Antibody Side Chains Against a DUF2283 Protein

A methionine stands out at this site, a greasy side chain in a stretch crowded with glutamates, next to a face rich in isoleucines. It belongs to the target, a DUF2283 domain-containing protein from Aquificae, and the binder is an antibody Fv. Every structure and binding effect here is predicted by computation, and none is measured.

The target sequence is: MKVQYFPDTDTLYIELINATSVESEEIMEDIVVDYDTRGRIVGIEIEHFTERFRDKPVDIPIKLTSA

The starting antibody is: VH: QVQLQQSGAELVRPGTSVKMSCKAAGYDFAAKVAGWIKQRPGHGLEWIGDIFPLLGITNYNEKFKVKATLTADTSSVTAYMQLSSLTSEDSAIYYCTRTYLRSFLYWGQGTLVTVSA VL: DIVMTQSPSSLAMSVGQKVTLSCKSSQSVYRSKRNKNYLAWYQQKPGQSPKMLVYFASTRASGVPDRFIGSGSGTDFTLTISSVQAEDLADYFCQQSLNGRSTFGAGTKLELK

Residues are numbered sequentially along each chain. At the outset, heavy-chain Val33 and Arg102 lie against that methionine, target Met28. The second heavy-chain loop covers the isoleucines, while the first light-chain loop meets target Glu26 and Glu47. Each candidate is compared with the parent sequence, meaning the best design up to that point.

1. What does arginine in place of light-chain Gly100 do? Predicted affinity falls. The glycine backbone hydrogen-bonds to target Glu29, and the candidate has no reliable modelled pose. A positive charge looks attractive beside a glutamate, but this loop may need the small size or backbone freedom of glycine.

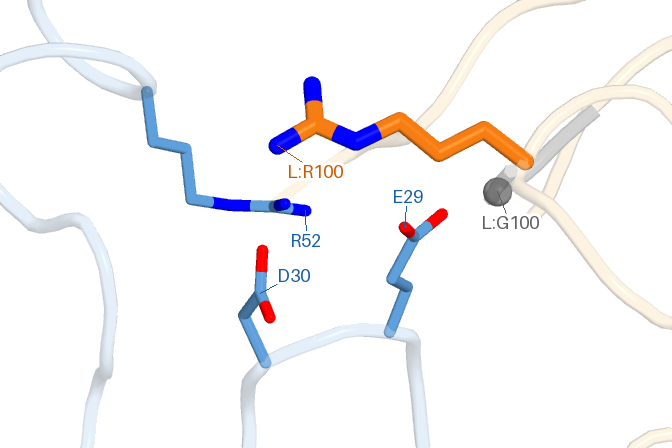
Arginine in place of light-chain Gly100 near target Glu29, Asp30 and Arg52, with the old side chain gray, the new one orange and the target blue. Dashes in these pictures mark polar contacts in a single prediction; the text follows the consensus of the predictions, so the two can differ.

2. How does the light chain take lysine in place of Arg31 and glutamate in place of Tyr38? Predicted affinity is about unchanged. Both old residues bond to target Glu26, whereas Lys31 pairs with target Glu29 and Glu38 finds no lasting partner. Heavy-chain Arg102 also switches its salt bridge from Glu26 to Glu29, so this acidic stretch seems to offer alternative pairings. The parent sequence stays.

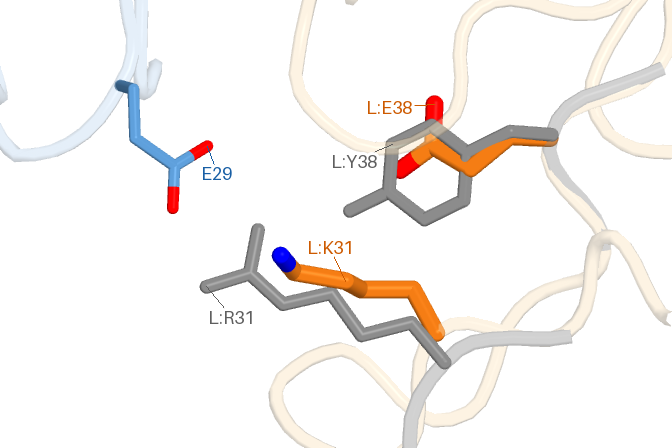
Light-chain Lys31 and Glu38 with target Glu29, the old binder overlaid on the new pose.

3. What about leucine in place of heavy-chain Phe52, with asparagine in place of light-chain Tyr38? This candidate scores far below the parent sequence and has no dependable pose. The phenylalanine spans target Ile27, Val33 and Ile44, and the tyrosine hydrogen-bonds to target Glu26. The smaller side chains may not reach those partners, though their effects cannot be separated.

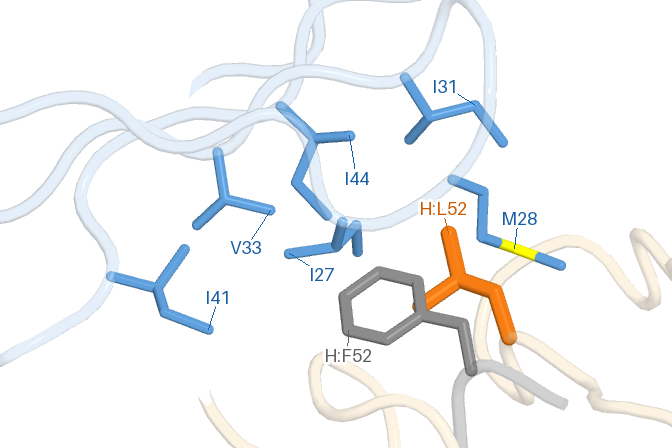
Leucine in place of heavy-chain Phe52, among target Ile27, Met28, Ile31, Val33, Ile41 and Ile44.

4. Does phenylalanine in place of both heavy-chain Tyr100 and light-chain Leu98 matter? Predicted affinity holds level. Tyr100 rests on target Glu25, which the new ring only grazes, and light-chain position 98 makes no consistent contact either way. Light-chain Arg31 also loses its salt bridge to target Glu26, at little apparent cost. Neither replacement is kept.

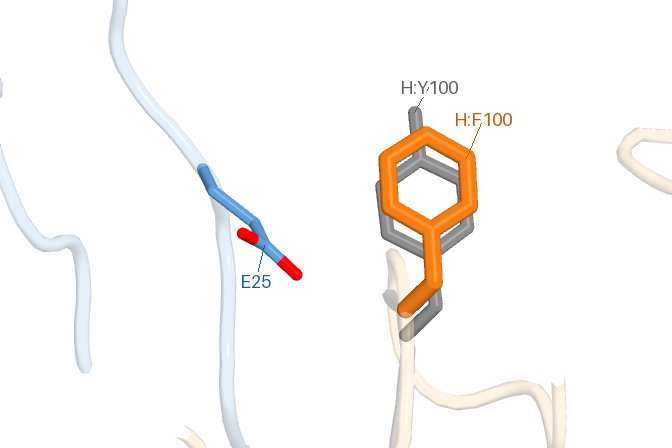
Phenylalanine in place of heavy-chain Tyr100, beside target Glu25.

5. What follows from phenylalanine in place of heavy-chain Leu55 and methionine in place of light-chain Lys33? Predicted affinity decreases sharply, and the pose becomes uncertain. The leucine nestles against target Ile44 and Pro61, where a rigid ring may fit badly. Methionine also cannot form the lysine's salt bridge to target Glu47, so either replacement could contribute.

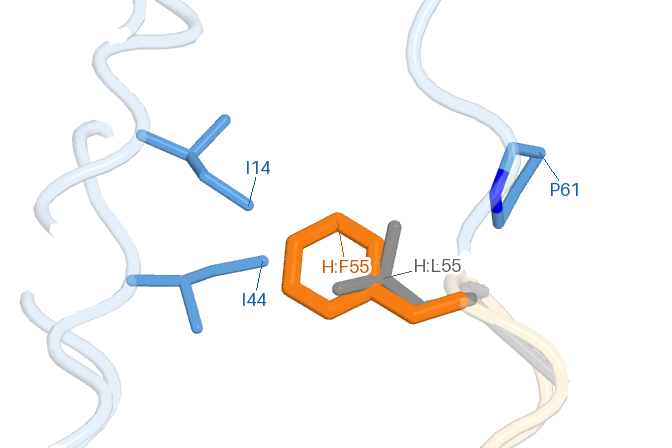
Phenylalanine in place of heavy-chain Leu55, overlaid on the earlier pose near target Ile14, Ile44 and Pro61.

6. And isoleucine in place of heavy-chain Leu55, with leucine in place of light-chain Lys33? The candidate scores about even with the parent sequence, which stays. Ile55 lies against target Ile44 and Ile60, preserving an aliphatic contact. The Glu47 bridge goes, as do the bonds from heavy-chain Ala31 and Lys32 to target Tyr35 and Glu25. New contacts, heavy-chain Ile57 with target Ile46 and Thr58 with target Arg52, may compensate. The Lys33 charge thus appears dispensable in this setting.

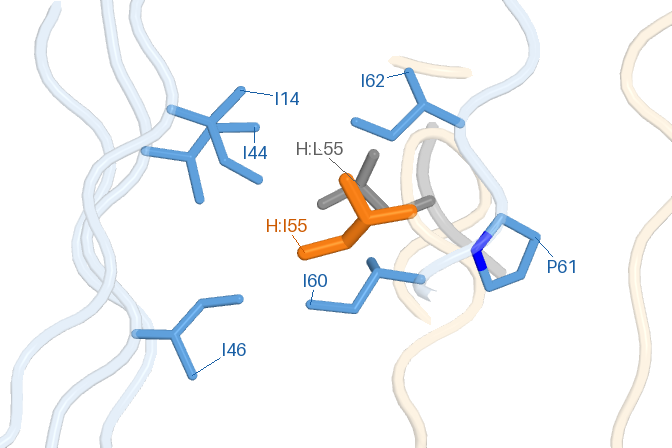
Isoleucine in place of heavy-chain Leu55, near target Ile44, Ile46, Ile60 and Pro61.

7. What happens with lysine in place of heavy-chain Leu101? Predicted affinity hardly moves, and the leucine stays. Both residues lean on target Glu25 and hydrogen-bond to it through the backbone, which needs no particular side chain. The added charge brings no new salt bridge, and heavy-chain Lys32 loses its own to Glu25.

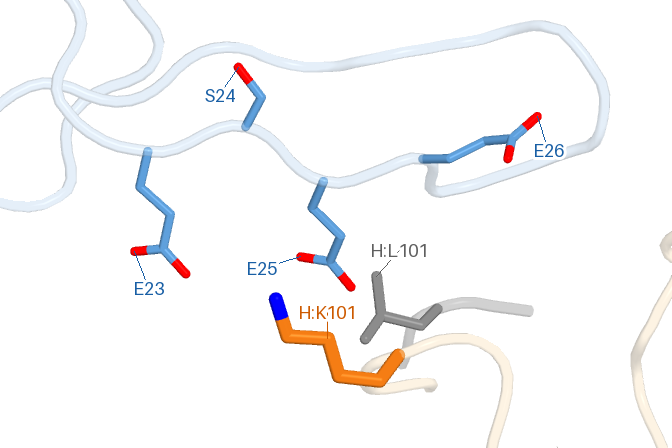
Lysine in place of heavy-chain Leu101, alongside target Glu23, Ser24, Glu25 and Glu26.

8. How does glutamine in place of heavy-chain Leu55 fare? It is predicted to diminish binding greatly, leaving no trustworthy pose. Glutamine is close to leucine in size, but target Ile44 and Pro61 offer its amide no side-chain hydrogen bonds. Since this replacement comes alone, it is good evidence that the spot prefers a nonpolar group.

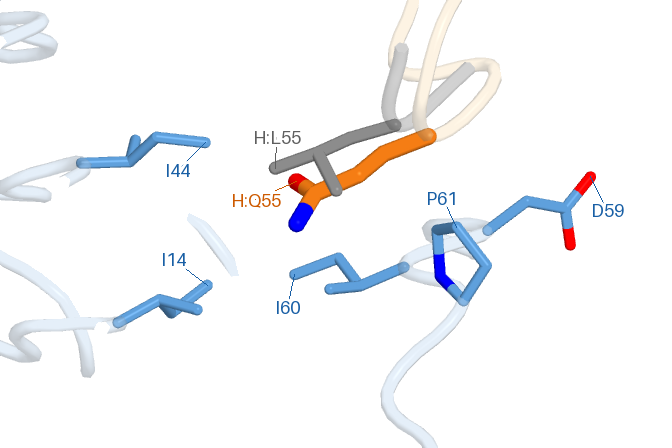
Glutamine in place of heavy-chain Leu55, overlaid on the earlier pose near target Ile44, Ile60 and Pro61.

9. What of leucine in place of Ile51 and lysine in place of Leu55, both in the heavy chain? Predicted affinity falls steeply, with no settled pose. Ile51 only brushes target Met28, while Leu55 sits on target Ile44 and Pro61. A charge on that greasy surface is the likelier cause, given the glutamine result, although Leu51 may also disturb the loop.

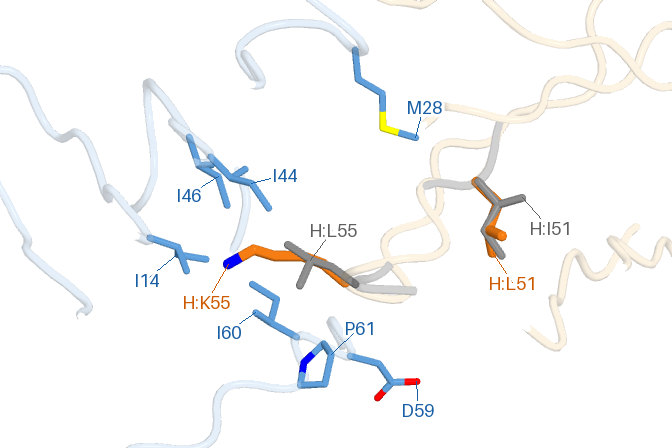
Heavy-chain Leu51 and Lys55, overlaid on the earlier pose near target Met28, Ile44 and Pro61.

10. What comes of tyrosine in place of Leu98 and leucine in place of Gly100, both in the light chain? The pair scores far below the parent sequence and yields no reliable pose. Leu98 has no regular target partner, and a ring there is tolerated in candidate 4. Suspicion therefore falls on losing the glycine, whose backbone meets target Glu29.

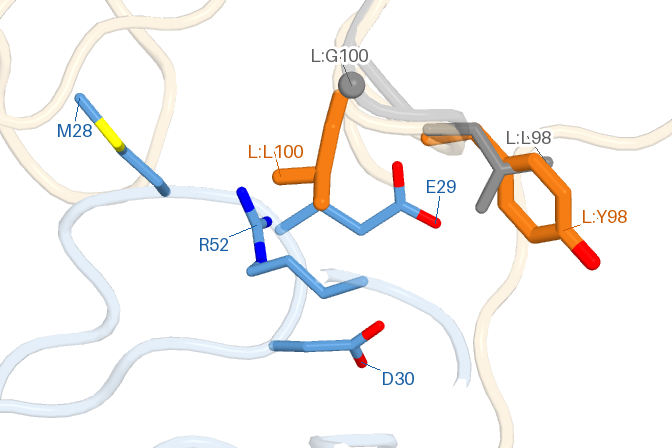
Light-chain Tyr98 and Leu100, overlaid on the earlier pose near target Met28, Glu29 and Asp30.

11. How does the heavy chain respond to leucine in place of Thr99 and methionine in place of Arg102? Predicted affinity rises, and this becomes the parent sequence. The arginine lies along target Glu26, Met28 and Glu29, with a salt bridge to Glu26. Methionine gives up the bridge and settles against Glu26, Ile27 and Met28, and light-chain Gly100 loses its hydrogen bond. Position 99 hardly contacts the target before or after. Nonpolar packing may outweigh an exposed ion pair here, but the credit belongs to both replacements together.

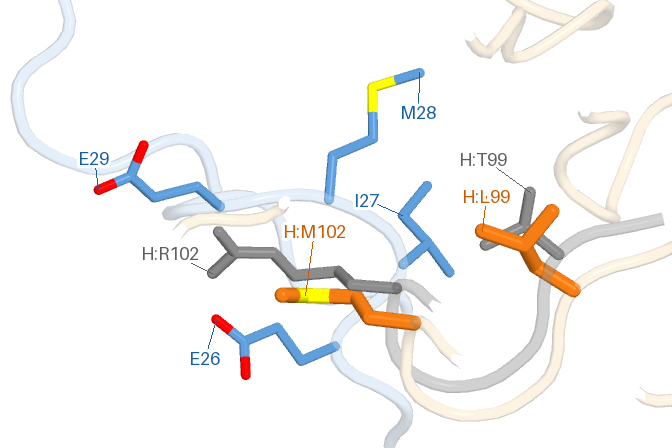
Heavy-chain Leu99 and Met102, with target Glu26, Ile27, Met28 and Glu29.

12. What is the effect of glutamate in place of heavy-chain Leu54 and tyrosine in place of light-chain Lys33? Predicted affinity decreases greatly, and no clear pose emerges. Leu54 skims target Leu16, Ile41, Ile44 and Pro61, poor company for a carboxylate that must shed water. The Lys33 bridge to target Glu47 goes too, but candidate 6 tolerates that loss, making the glutamate the stronger suspect.

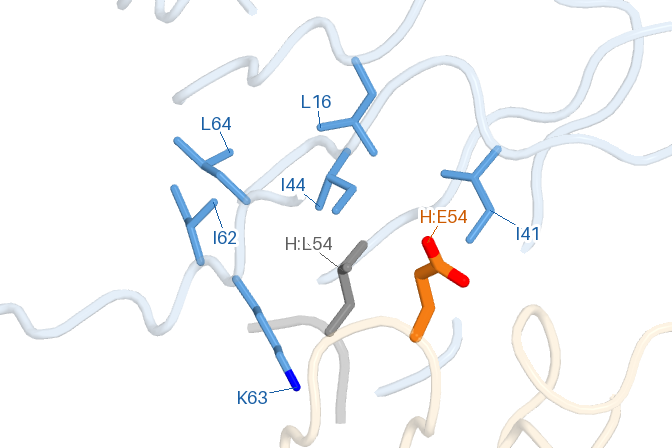
Glutamate in place of heavy-chain Leu54, near target Leu16, Ile41 and Ile44.

13. What about phenylalanine in place of heavy-chain Val33, with glutamine in place of light-chain Lys33? Together they are predicted to diminish binding severely, with the pose left in doubt. The valine tucks against target Ile27 and Met28, where a ring may be too bulky. Glutamine removes the charge facing target Glu47, so crowding is only one possible cause.

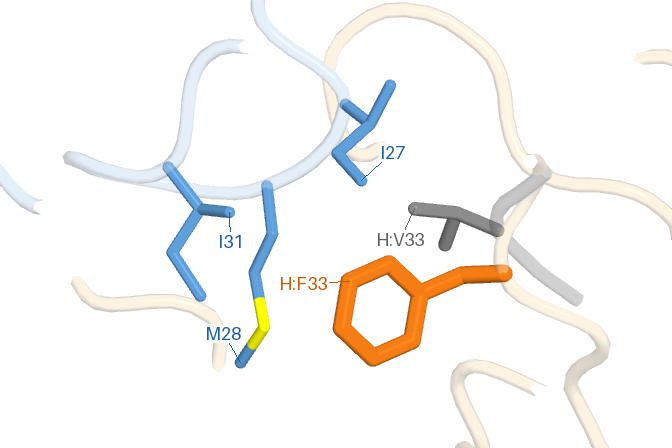
Phenylalanine in place of heavy-chain Val33, beside target Ile27, Met28 and Ile31.

14. Does arginine in place of heavy-chain Lys32 make a difference? It scores above the parent sequence and is carried forward. Both residues form a salt bridge to target Glu25 and lie against target Tyr35, although the lysine's hydrogen bond to Tyr35 is lost. Heavy-chain Phe52 gains target Ile41, while Met102 loses Ile27. The flat guanidinium group may suit a site between an acid and a ring, but the contacts alone do not settle it.

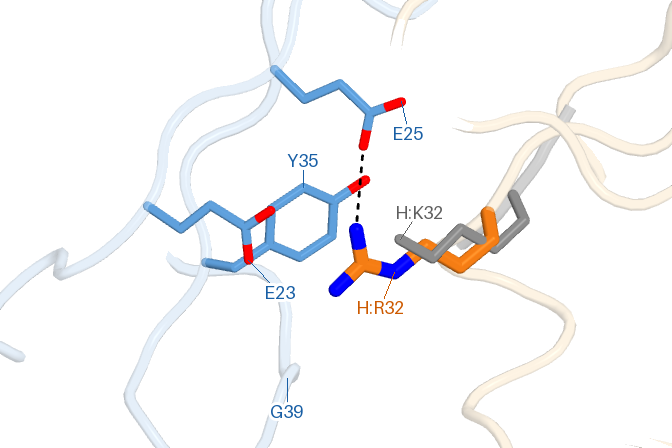
Arginine in place of heavy-chain Lys32, with target Glu23, Glu25, Tyr35 and Gly39.

15. What follows from glutamine in place of Arg32 and asparagine in place of Asp50, both in the heavy chain? Predicted affinity falls. Gln32 keeps neither the bridge to target Glu25 nor the contact with Tyr35, and neighboring heavy-chain Ala31 lets go of target Tyr35 and Ile41. Position 50 merely grazes target Met28 either way, which points to the missing arginine. A new bridge from light-chain Arg101 to target Glu29 does not make up the difference.

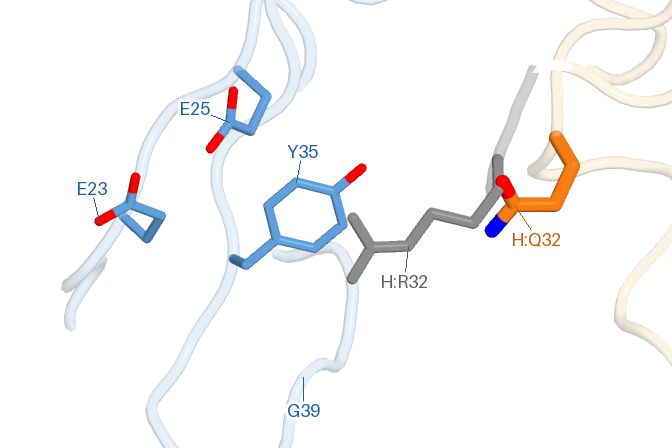
Glutamine in place of heavy-chain Arg32, with target Glu23, Glu25, Tyr35 and Gly39.

16. How do phenylalanine in place of heavy-chain Leu54 and tyrosine in place of light-chain Arg31 fare? They are predicted to boost binding, and both enter the parent sequence. Where leucine makes only glancing contact, Phe54 sits firmly on target Leu16, Ile41, Ile44 and Pro61. Tyr31 trades a salt bridge to target Glu26 for a hydrogen bond and packing against the same residue. Both rings plausibly help by covering more surface, though neither is tested alone.

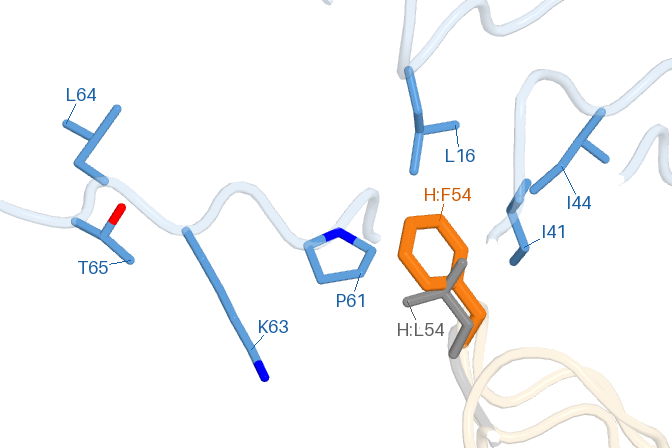
Phenylalanine in place of heavy-chain Leu54, among target Leu16, Ile41, Ile44 and Pro61.

17. What do alanine in place of Leu55 and aspartate in place of Tyr100 do in the heavy chain? Predicted affinity decreases steeply. Leu55 rests on target Ile44 and Ile60, whereas alanine scarcely reaches Pro61. The aspartate, like the tyrosine, just brushes target Glu25, but now like charges meet. Light-chain Lys33 and Arg34 also lose bridges to target Asp30 and Glu26. Lost packing and repulsion may both contribute.

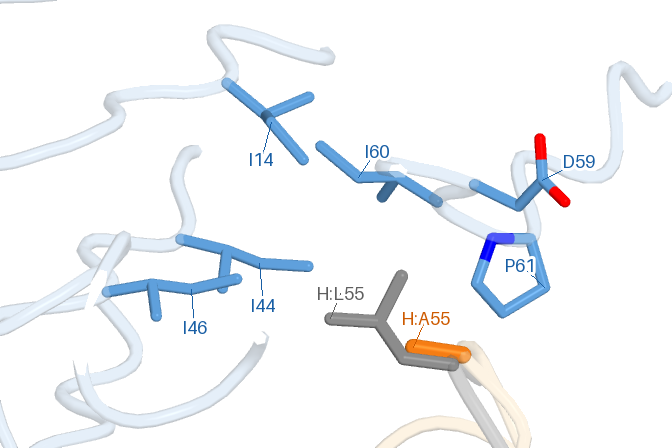
Alanine in place of heavy-chain Leu55, near target Ile44, Ile60 and Pro61.

18. And asparagine in place of heavy-chain Asp28, with serine in place of light-chain Tyr31? The candidate scores far below the parent sequence, and its pose shifts. Asp28 lies loosely by target Gly39 and Arg40, while Asn28 hydrogen-bonds to target Glu45 in the new arrangement. Serine loses the tyrosine's hold on target Glu26, perhaps because it is too short. Either replacement could drive the shift.

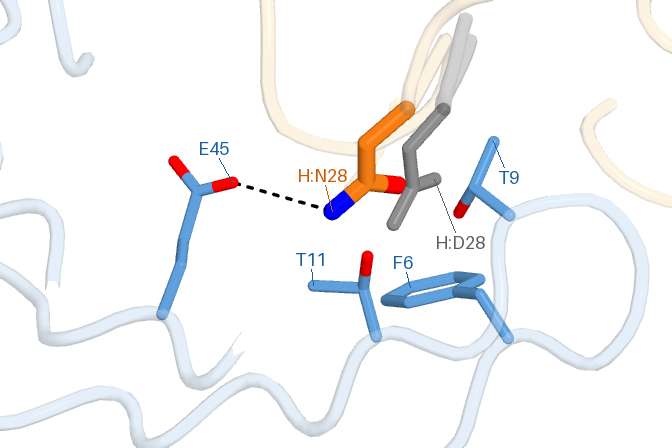
Asparagine in place of heavy-chain Asp28, with target Phe6, Thr9, Thr11 and Glu45, the old binder overlaid on the new pose.

The best design overall is candidate 16, which scores far above the start and has a confidently predicted interface. It carries the new heavy-chain Arg32, Phe54, Leu99 and Met102, and light-chain Tyr31.

Its sequence is: VH: QVQLQQSGAELVRPGTSVKMSCKAAGYDFAARVAGWIKQRPGHGLEWIGDIFPFLGITNYNEKFKVKATLTADTSSVTAYMQLSSLTSEDSAIYYCTRLYLMSFLYWGQGTLVTVSA VL: DIVMTQSPSSLAMSVGQKVTLSCKSSQSVYYSKRNKNYLAWYQQKPGQSPKMLVYFASTRASGVPDRFIGSGSGTDFTLTISSVQAEDLADYFCQQSLNGRSTFGAGTKLELK

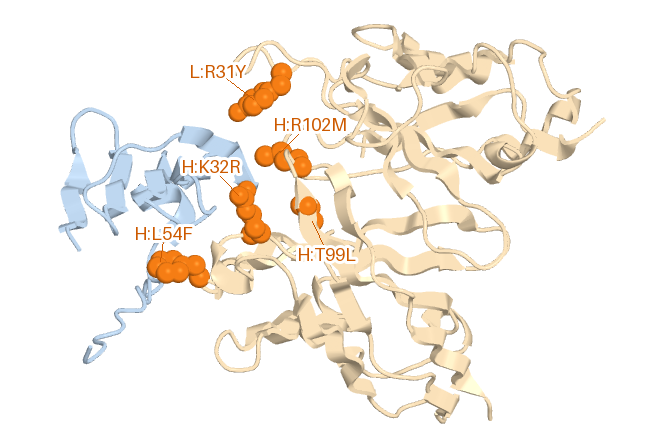
The final complex, with the target pale blue, the binder pale orange and the side chains that differ from the start as orange spheres.

What does this target want from a binder? The predictions favor nonpolar cover for its hydrophobic face: heavy-chain Phe52 over target Ile27, Val33, Ile41 and Ile44, a second ring at heavy-chain 54 reaching target Leu16 and Pro61, and leucine or isoleucine at heavy-chain 55. Around target Met28 they favor compact heavy-chain Val33 and Met102, the latter tested only with Leu99.

Along the acidic stretch, they favor heavy-chain Arg32 between target Glu25 and Tyr35, a backbone bond from heavy-chain 101 to Glu25, and light-chain Tyr31 and Arg34 on target Glu26. Light-chain 100 is best left as glycine.

The predictions argue against polar groups at heavy-chain 55. Less directly, since these come in pairs, they disfavor a ring or alanine there, an acid at heavy-chain 54 or 100, bulk at heavy-chain 33, and a neutral amide at heavy-chain 32. Positive charge is not automatically rewarded on this acidic target, and two of the favored candidates give up a salt bridge while gaining packing.